# Designing a minibinder against a Halobacteriales DUF4404 protein

The target was a DUF4404 family protein from Halobacteriales, or possibly one domain of it. Its site spanned two helices, their connecting loop and the C-terminal region, mixing arginines and histidines with acidic side chains.

Target sequence: MTDDRTELREAAERLDSVRDDSSDDETRERLESLAERLRTMADAERGPDHGQLARLEHNLQDVQSNLDDEQAERVQAALGDVRSYRETVEGV

Starting binder, 92 residues: SSLPDRIRRAFSVLFYISKELGLGSSDEIYREAGRLYDKDYQKIIKEKRVSRRFLRKLLRILEKFYERYRGRITEEEREALRDLIRYFRRVA

Predicted complex (target, then binder):
């Protein structure tokens, strides 16, 4: 994969799409915040490590539980992108 | 290592160990760490300012986490937590 951290940016785009389709203000704000965090991680000089990604995955799973099935599948795809990125991260 | 590196390391260790122990939203210390990370730390990354209040909260979380989980983690993980606690006791 390229060094521009494409998986994190793709995940952010998926969350933006779900946010645009969500009518609940709290859910929209949460999706927006997580998408912003993904873009910040993608832009940072030093990429996220396993601990930071573990927390991100937790937050994605939590917001997913508040969504209907169709939207939850789209967040599941974003979670898949994050997990793919995590496979490239060294250490544990 | 610098203060930003130590803060980043503290959260990385907390969330990595939390995942290994299966901790989540039902755990009070995990919730405290999550809130500090998701709100205060993200603001620090953007604004590049660290308050002593933040450092004291992080230190308190590290101390509670170590006290509760020291018997369920590896010696390497204990040493990492002790080193962080020692550091933050000096700067907080």
């Amino acid at each position: 994969m390229t060094d521009d951290r494409t998986e994190l940016r793709e995940a952010a785009e998926r969350l933006d799409s779900v946010r645009d389709d969500s009518s609940d203000d709290e859910t929209r704000e949460r999706l927006e915040s997580l998408a912003e965090r993904l873009r910040t991680m993608a832009d940072a000089e030093r990429g996220p490590d396993h601990g930071q990604l573990a927390r991100l995955e937790h937050n994605l799973q939590d917001v997913q539980s508040n969504l209907d099935d169709e939207q939850a599948e789209r967040v599941q795809a974003a979670l898949g992108d994050v997990r793919s990125y995590r496979e490239t991260v060294e250490g544990v | 290592s610098s203060l930003p590196d130590r803060i980043r390391r503290a959260f990385s260790v907390l969330f990595y160990i939390s995942k290994e122990l299966g901790l989540g939203s039902s755990d009070e210390i995990y919730r405290e760490a999550g809130r500090l990370y998701d709100k205060d730390y993200q603001k620090i990354i953007k604004e590049k300012r660290v308050s002593r209040r933040f450092l004291r909260k992080l230190l308190r979380i590290l101390e509670k986490f170590y006290e509760r989980y020291r018997g369920r983690i590896t010696e390497e993980e204990r040493e990492a937590l002790r080193d962080l606690i020692r550091y933050f006791r000096r700067v907080a």

All complexes were computer models, so structures and outcomes were predictions, not measurements. At each step, a script made replacements in the binder, and the variant was compared with the running best.

## 1. Phe15→Ile

Phe15, in the binder's first helix, rested against target Gly51 and Arg55. Isoleucine was predicted to be highly damaging and was discarded. The variant could not be placed reliably; a branched side chain probably fitted less well than a flat ring over the backbone that glycine leaves exposed.

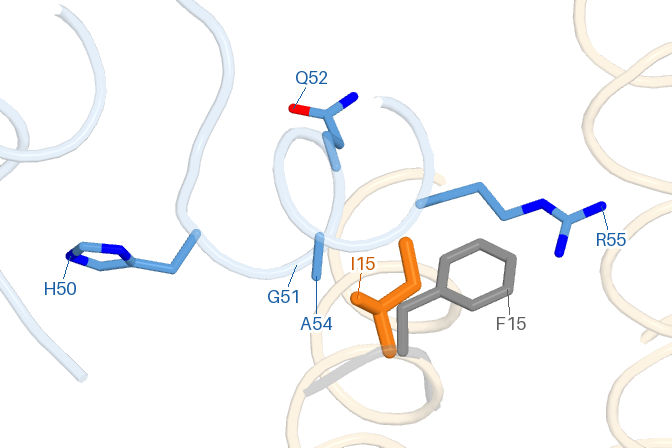
Phe15→Ile overlaid on the earlier pose, with the old side chain gray, the new one orange and target residues, including Gly51 and Arg55, blue. Dashes in these pictures mark polar contacts in a single prediction; only those that persist from model to model count as bonds in the text.

## 2. Tyr41→Ser

Tyr41, in the binder's second helix, only grazed target Gln52. The replacement was predicted to be severely damaging and was dropped. Serine made no lasting target contact. So small a loss did not explain the result, though the ring may have supported neighboring binder residues.

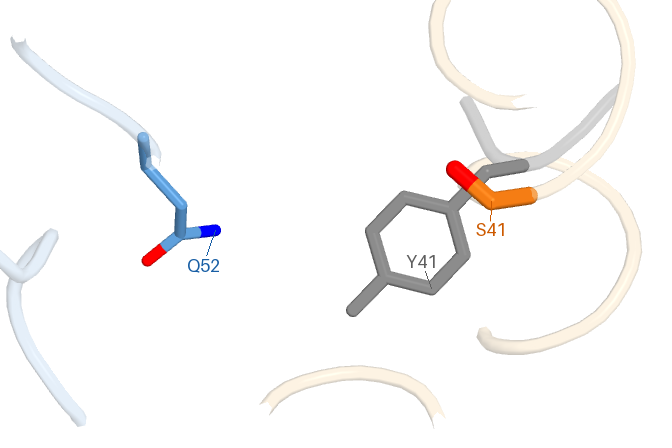
Tyr41→Ser beside target Gln52.

## 3. Arg8→Glu and Tyr16→Met

In the first helix, binder Arg8 lay against target Arg46 despite their like charges, formed a salt bridge with Asp49, and hydrogen-bonded to Gln52 and the Gly47 backbone. Binder Tyr16 touched target Val92.

The pair was predicted to be very damaging and was rejected. Glu8 made only a salt bridge with target Arg46, while Met16 touched target His50, Gly51 and Val92. Losing arginine's network was a plausible cause, but the two effects could not be separated.

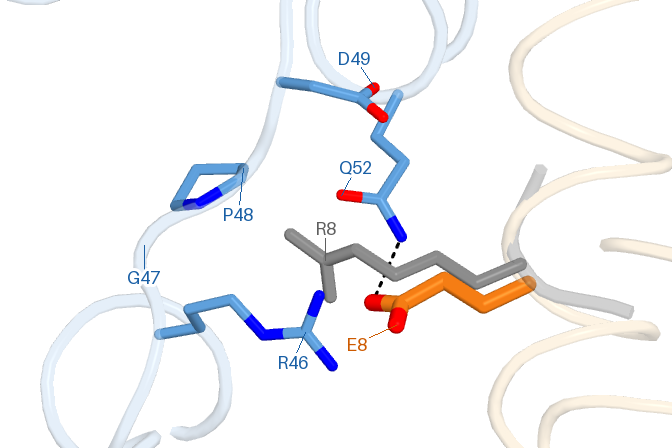
Arg8→Glu near target Arg46, Gly47, Asp49 and Gln52.

## 4. Arg8→Ser

This step changed only binder Arg8, which engaged the target's loop and Gln52. Serine was predicted to be damaging, so arginine stayed. Just the hydrogen bond to target Gln52 survived, presumably because serine was too short to span the loop.

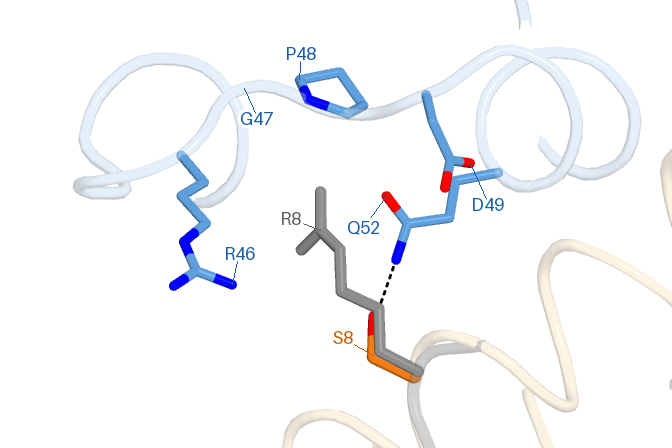
Arg8→Ser with target Arg46, Asp49 and Gln52.

## 5. Arg35→Lys and Lys64→Glu

Neither binder residue, in the second and third helices respectively, had a persistent target contact. The pair was predicted to be tolerated, and the starting design remained the running best. Lys35 brushed target Arg55 and Glu64 found no partner, consistent with positions outside the main interface.

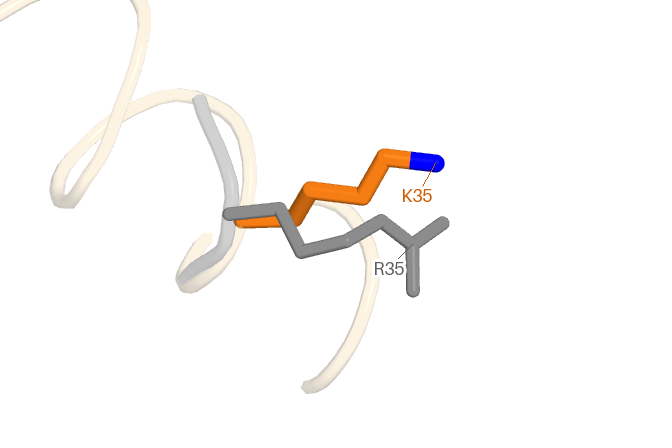
Arg35→Lys, with no target residue close enough to draw.

## 6. Glu77→Gln

Glu77, in the binder's fourth helix, had no regular partner on the target. Removing its charge was predicted to be advantageous, and this variant became the running best. Gln77 had no partner either, so contacts left the gain unexplained.

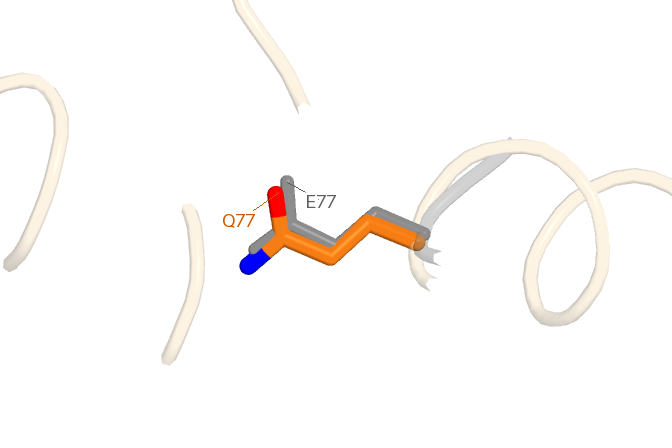
Glu77→Gln, with no target residue nearby.

## 7. Asp5→Pro and Asp38→Lys

Binder Asp5, in the first helix, formed a salt bridge with target Arg46. Binder Asp38, in the second, paired with target Arg37 and Arg55 and hydrogen-bonded to Asn59.

Predicted to be severely damaging, the combination was discarded. No dependable binding arrangement emerged. Lysine may have repelled the arginines, and proline may have disturbed the helix.

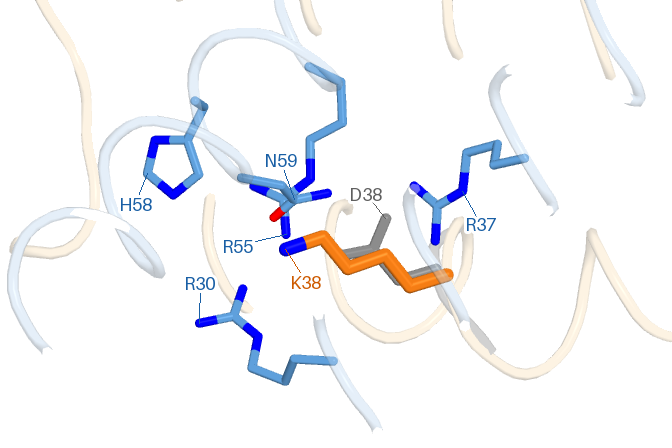
Asp38→Lys overlaid on the earlier pose, near target Arg37, Arg55 and Asn59.

## 8. Arg8→Ser

In the running best, binder Arg8 lay along target Arg46 and hydrogen-bonded to Gln52 and the Gly47 backbone. Serine was again predicted to be damaging and was not kept. It held only the bond to target Gln52, once more suggesting that reach mattered.

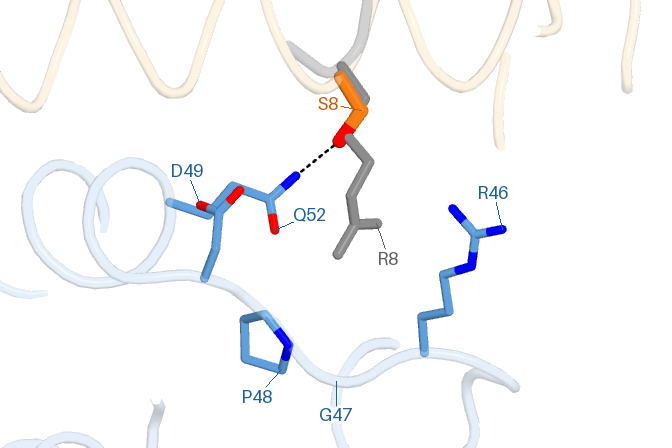
Arg8→Ser beside target Arg46, Gly47 and Gln52.

## 9. Ser12→Asp and Ser25→Asp

Binder Ser12, in the first helix, hydrogen-bonded to target Asp49. Binder Ser25, in the following loop, skimmed target His58. Together the replacements were predicted to be advantageous, and both entered the running best.

Asp12 lay against target Asp49 and hydrogen-bonded to the Gly51 backbone, while Asp25 hydrogen-bonded to target His58. One or both bonds apparently outweighed the like charges of target Asp49 and Asp62 nearby. The gain also survived the loss of binder Asp5's salt bridge to target Arg46 and binder Arg8's hydrogen bond to target Gln52.

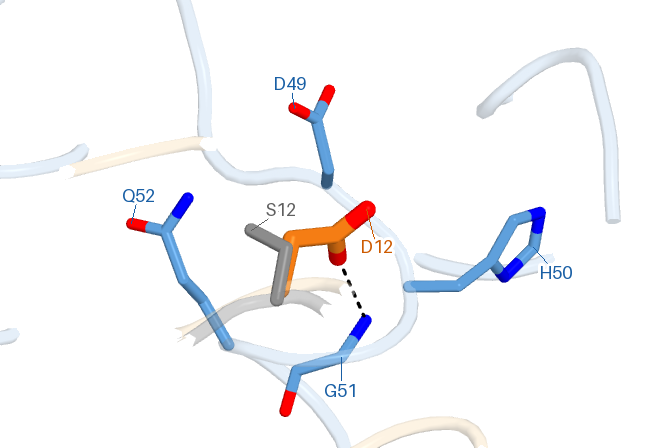
Ser12→Asp with target Asp49, His50 and Gly51.

## 10. Phe15→Tyr and Tyr37→Thr

Binder Phe15 covered target Gly51 and Arg55, and binder Tyr37, in the second helix, leaned on target Gln52 and Arg55. The pair was predicted to be highly damaging and was dropped. The binder's placement became uncertain. An added hydroxyl might have crowded position 15, or threonine might have left a gap at 37.

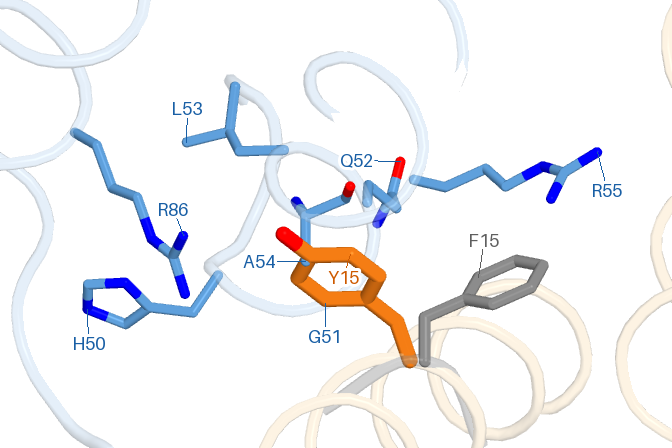
Phe15→Tyr overlaid on the earlier pose, near target Gly51, Ala54 and Arg55.

## 11. Gln42→Glu

Gln42, in the binder's second helix, rested against target Arg37. Glutamate was predicted to be damaging, so glutamine stayed. Glu42 kept the contact and added a salt bridge to that arginine, but binder Lys46 lost its bridge to target Glu36. The exchange seemingly cost more than it returned.

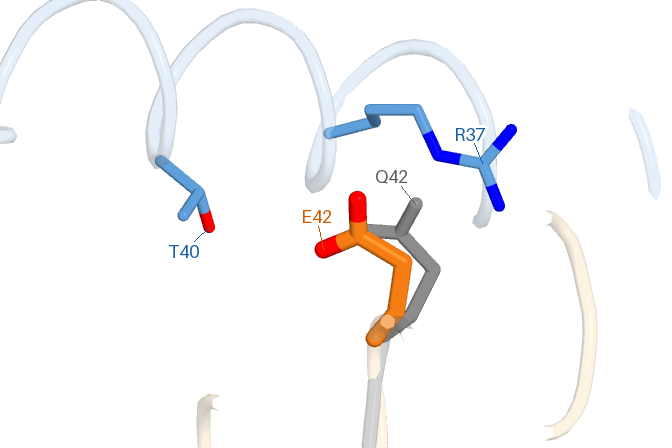
Gln42→Glu beside target Arg37 and Thr40.

## 12. Lys19→Glu

Lys19, in the binder's first helix, sat near the similarly charged target Arg86. The charge reversal was predicted to be advantageous and joined the running best. Glu19 formed a salt bridge with target Arg86 and touched Ala54. Turning repulsion into attraction probably outweighed the proximity of target Glu57.

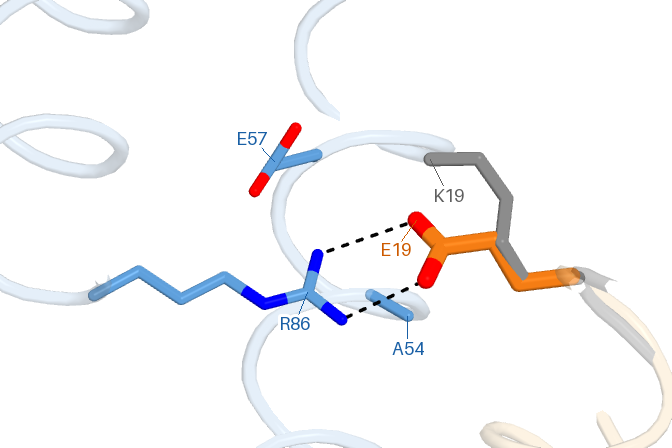
Lys19→Glu with target Ala54, Glu57 and Arg86.

## 13. Phe15→Leu

The ring of binder Phe15 lay across target Gly51 and Arg55. Leucine, predicted to be very damaging, was rejected. The binder shifted, leaving Leu15 against target Arg37 and Arg55, and binder Tyr30 lost its packing against the latter. Hydrophobicity alone appeared insufficient to hold the original arrangement.

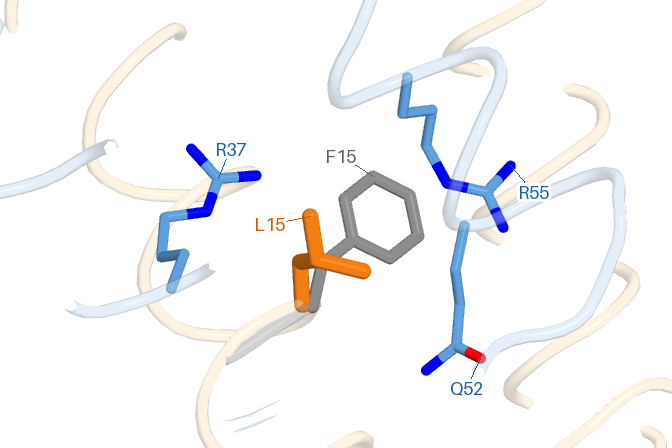
Phe15→Leu with the old binder overlaid on the new pose, near target Arg37, Gln52 and Arg55.

## 14. Tyr30→Gly and Tyr37→Met

In the second helix, binder Tyr30 nestled against target Arg55 and His58 and hydrogen-bonded to both. Binder Tyr37 touched target Gln52 and Arg55. These replacements were predicted to be severely damaging and were not kept.

Gly30 lost the tyrosine's contacts, Met37 retained both partners, and binder Asp12 gained a hydrogen bond to the target's His50 backbone. Glycine, which also tends to weaken helices, was the likelier cause, although neither replacement was tested alone.

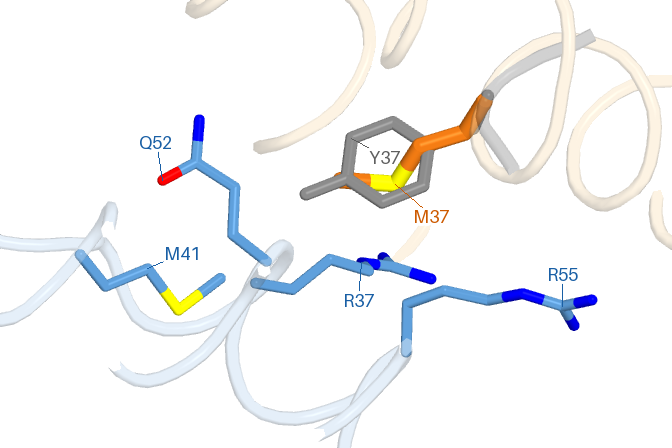
Tyr37→Met near target Gln52 and Arg55.

## 15. Phe15→Pro

Binder Phe15 still contacted target Gly51 and Arg55. Proline was predicted to be highly damaging and was discarded. Modeling gave no trustworthy placement; besides removing the ring, proline probably distorted the first helix.

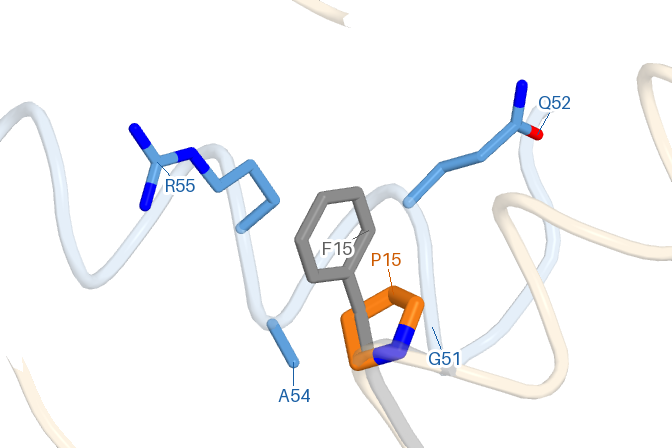
Phe15→Pro overlaid on the earlier pose, beside target Gly51 and Arg55.

## 16. Gln42→Phe

Binder Gln42 lay alongside target Arg37. Phenylalanine was predicted to be tolerated, without a gain, and the running best stood. The ring touched the same arginine, suggesting that this position accepted different neutral side chains more readily than a negative one.

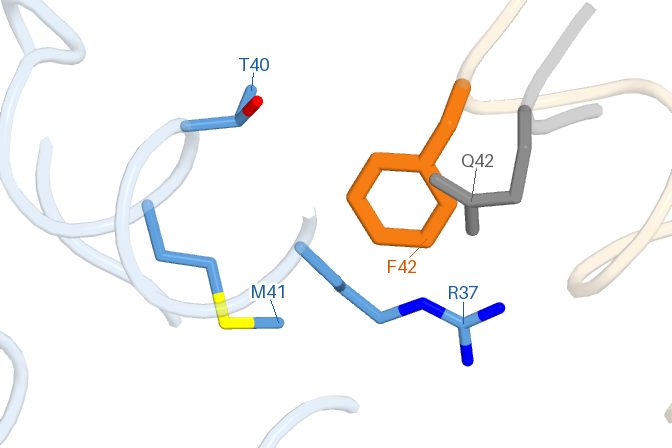
Gln42→Phe with target Arg37, Thr40 and Met41.

## 17. Asp38→Asn

Binder Asp38 formed salt bridges with target Arg37 and Arg55 and a hydrogen bond with Asn59. Its neutral counterpart was predicted to be very damaging and was rejected. The variant had no reliable position on the target. Since asparagine is similar in size, the negative charge was probably what mattered.

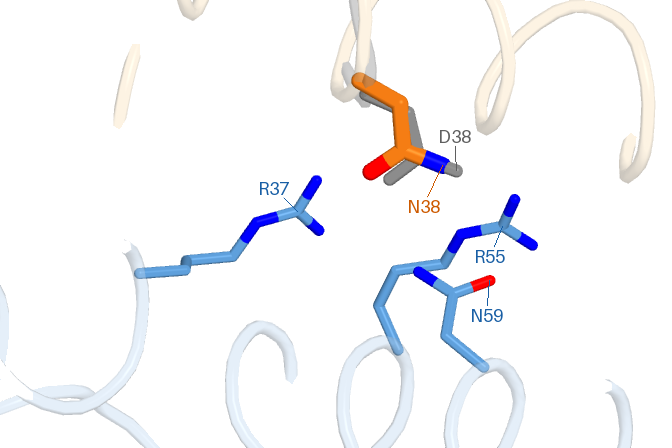
Asp38→Asn overlaid on the earlier pose, near target Arg37, Arg55 and Asn59.

## The final design

The overall best carried Ser12→Asp, Lys19→Glu, Ser25→Asp and Glu77→Gln. It was predicted to be far better than the start, and its interface was modeled with confidence.

Final sequence: SSLPDRIRRAFDVLFYISEELGLGDSDEIYREAGRLYDKDYQKIIKEKRVSRRFLRKLLRILEKFYERYRGRITEEQREALRDLIRYFRRVA

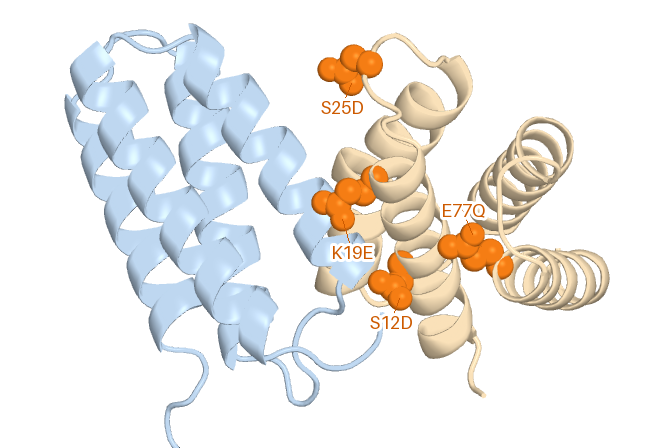
The final complex, with the target pale blue, the binder pale orange and side chains that differ from the start as orange spheres.

## What this target wanted

The predictions favored surrounding target Arg55 with aromatic rings and a negative charge. Binder Phe15 also covered target Gly51, Tyr30 reached target His58, Tyr37 touched target Gln52, and Asp38 paired with both target Arg55 and Arg37. The evidence was firmest for Phe15 and Asp38, since those two tyrosines were changed only in double replacements.

Around that center, the models preferred a long arginine at binder position 8 for the target's loop, glutamate at 19 opposite target Arg86, and the hydrogen-bonding aspartates at 12 and 25, taken together. Binder Tyr41 and Gln77 were also favored, for reasons the contacts did not reveal.

The predictions argued against aliphatic residues or proline at binder position 15, serine at 8 or 41, and neutralizing 38. They also disfavored glutamate at 42, where a new salt bridge came with the loss of an existing one.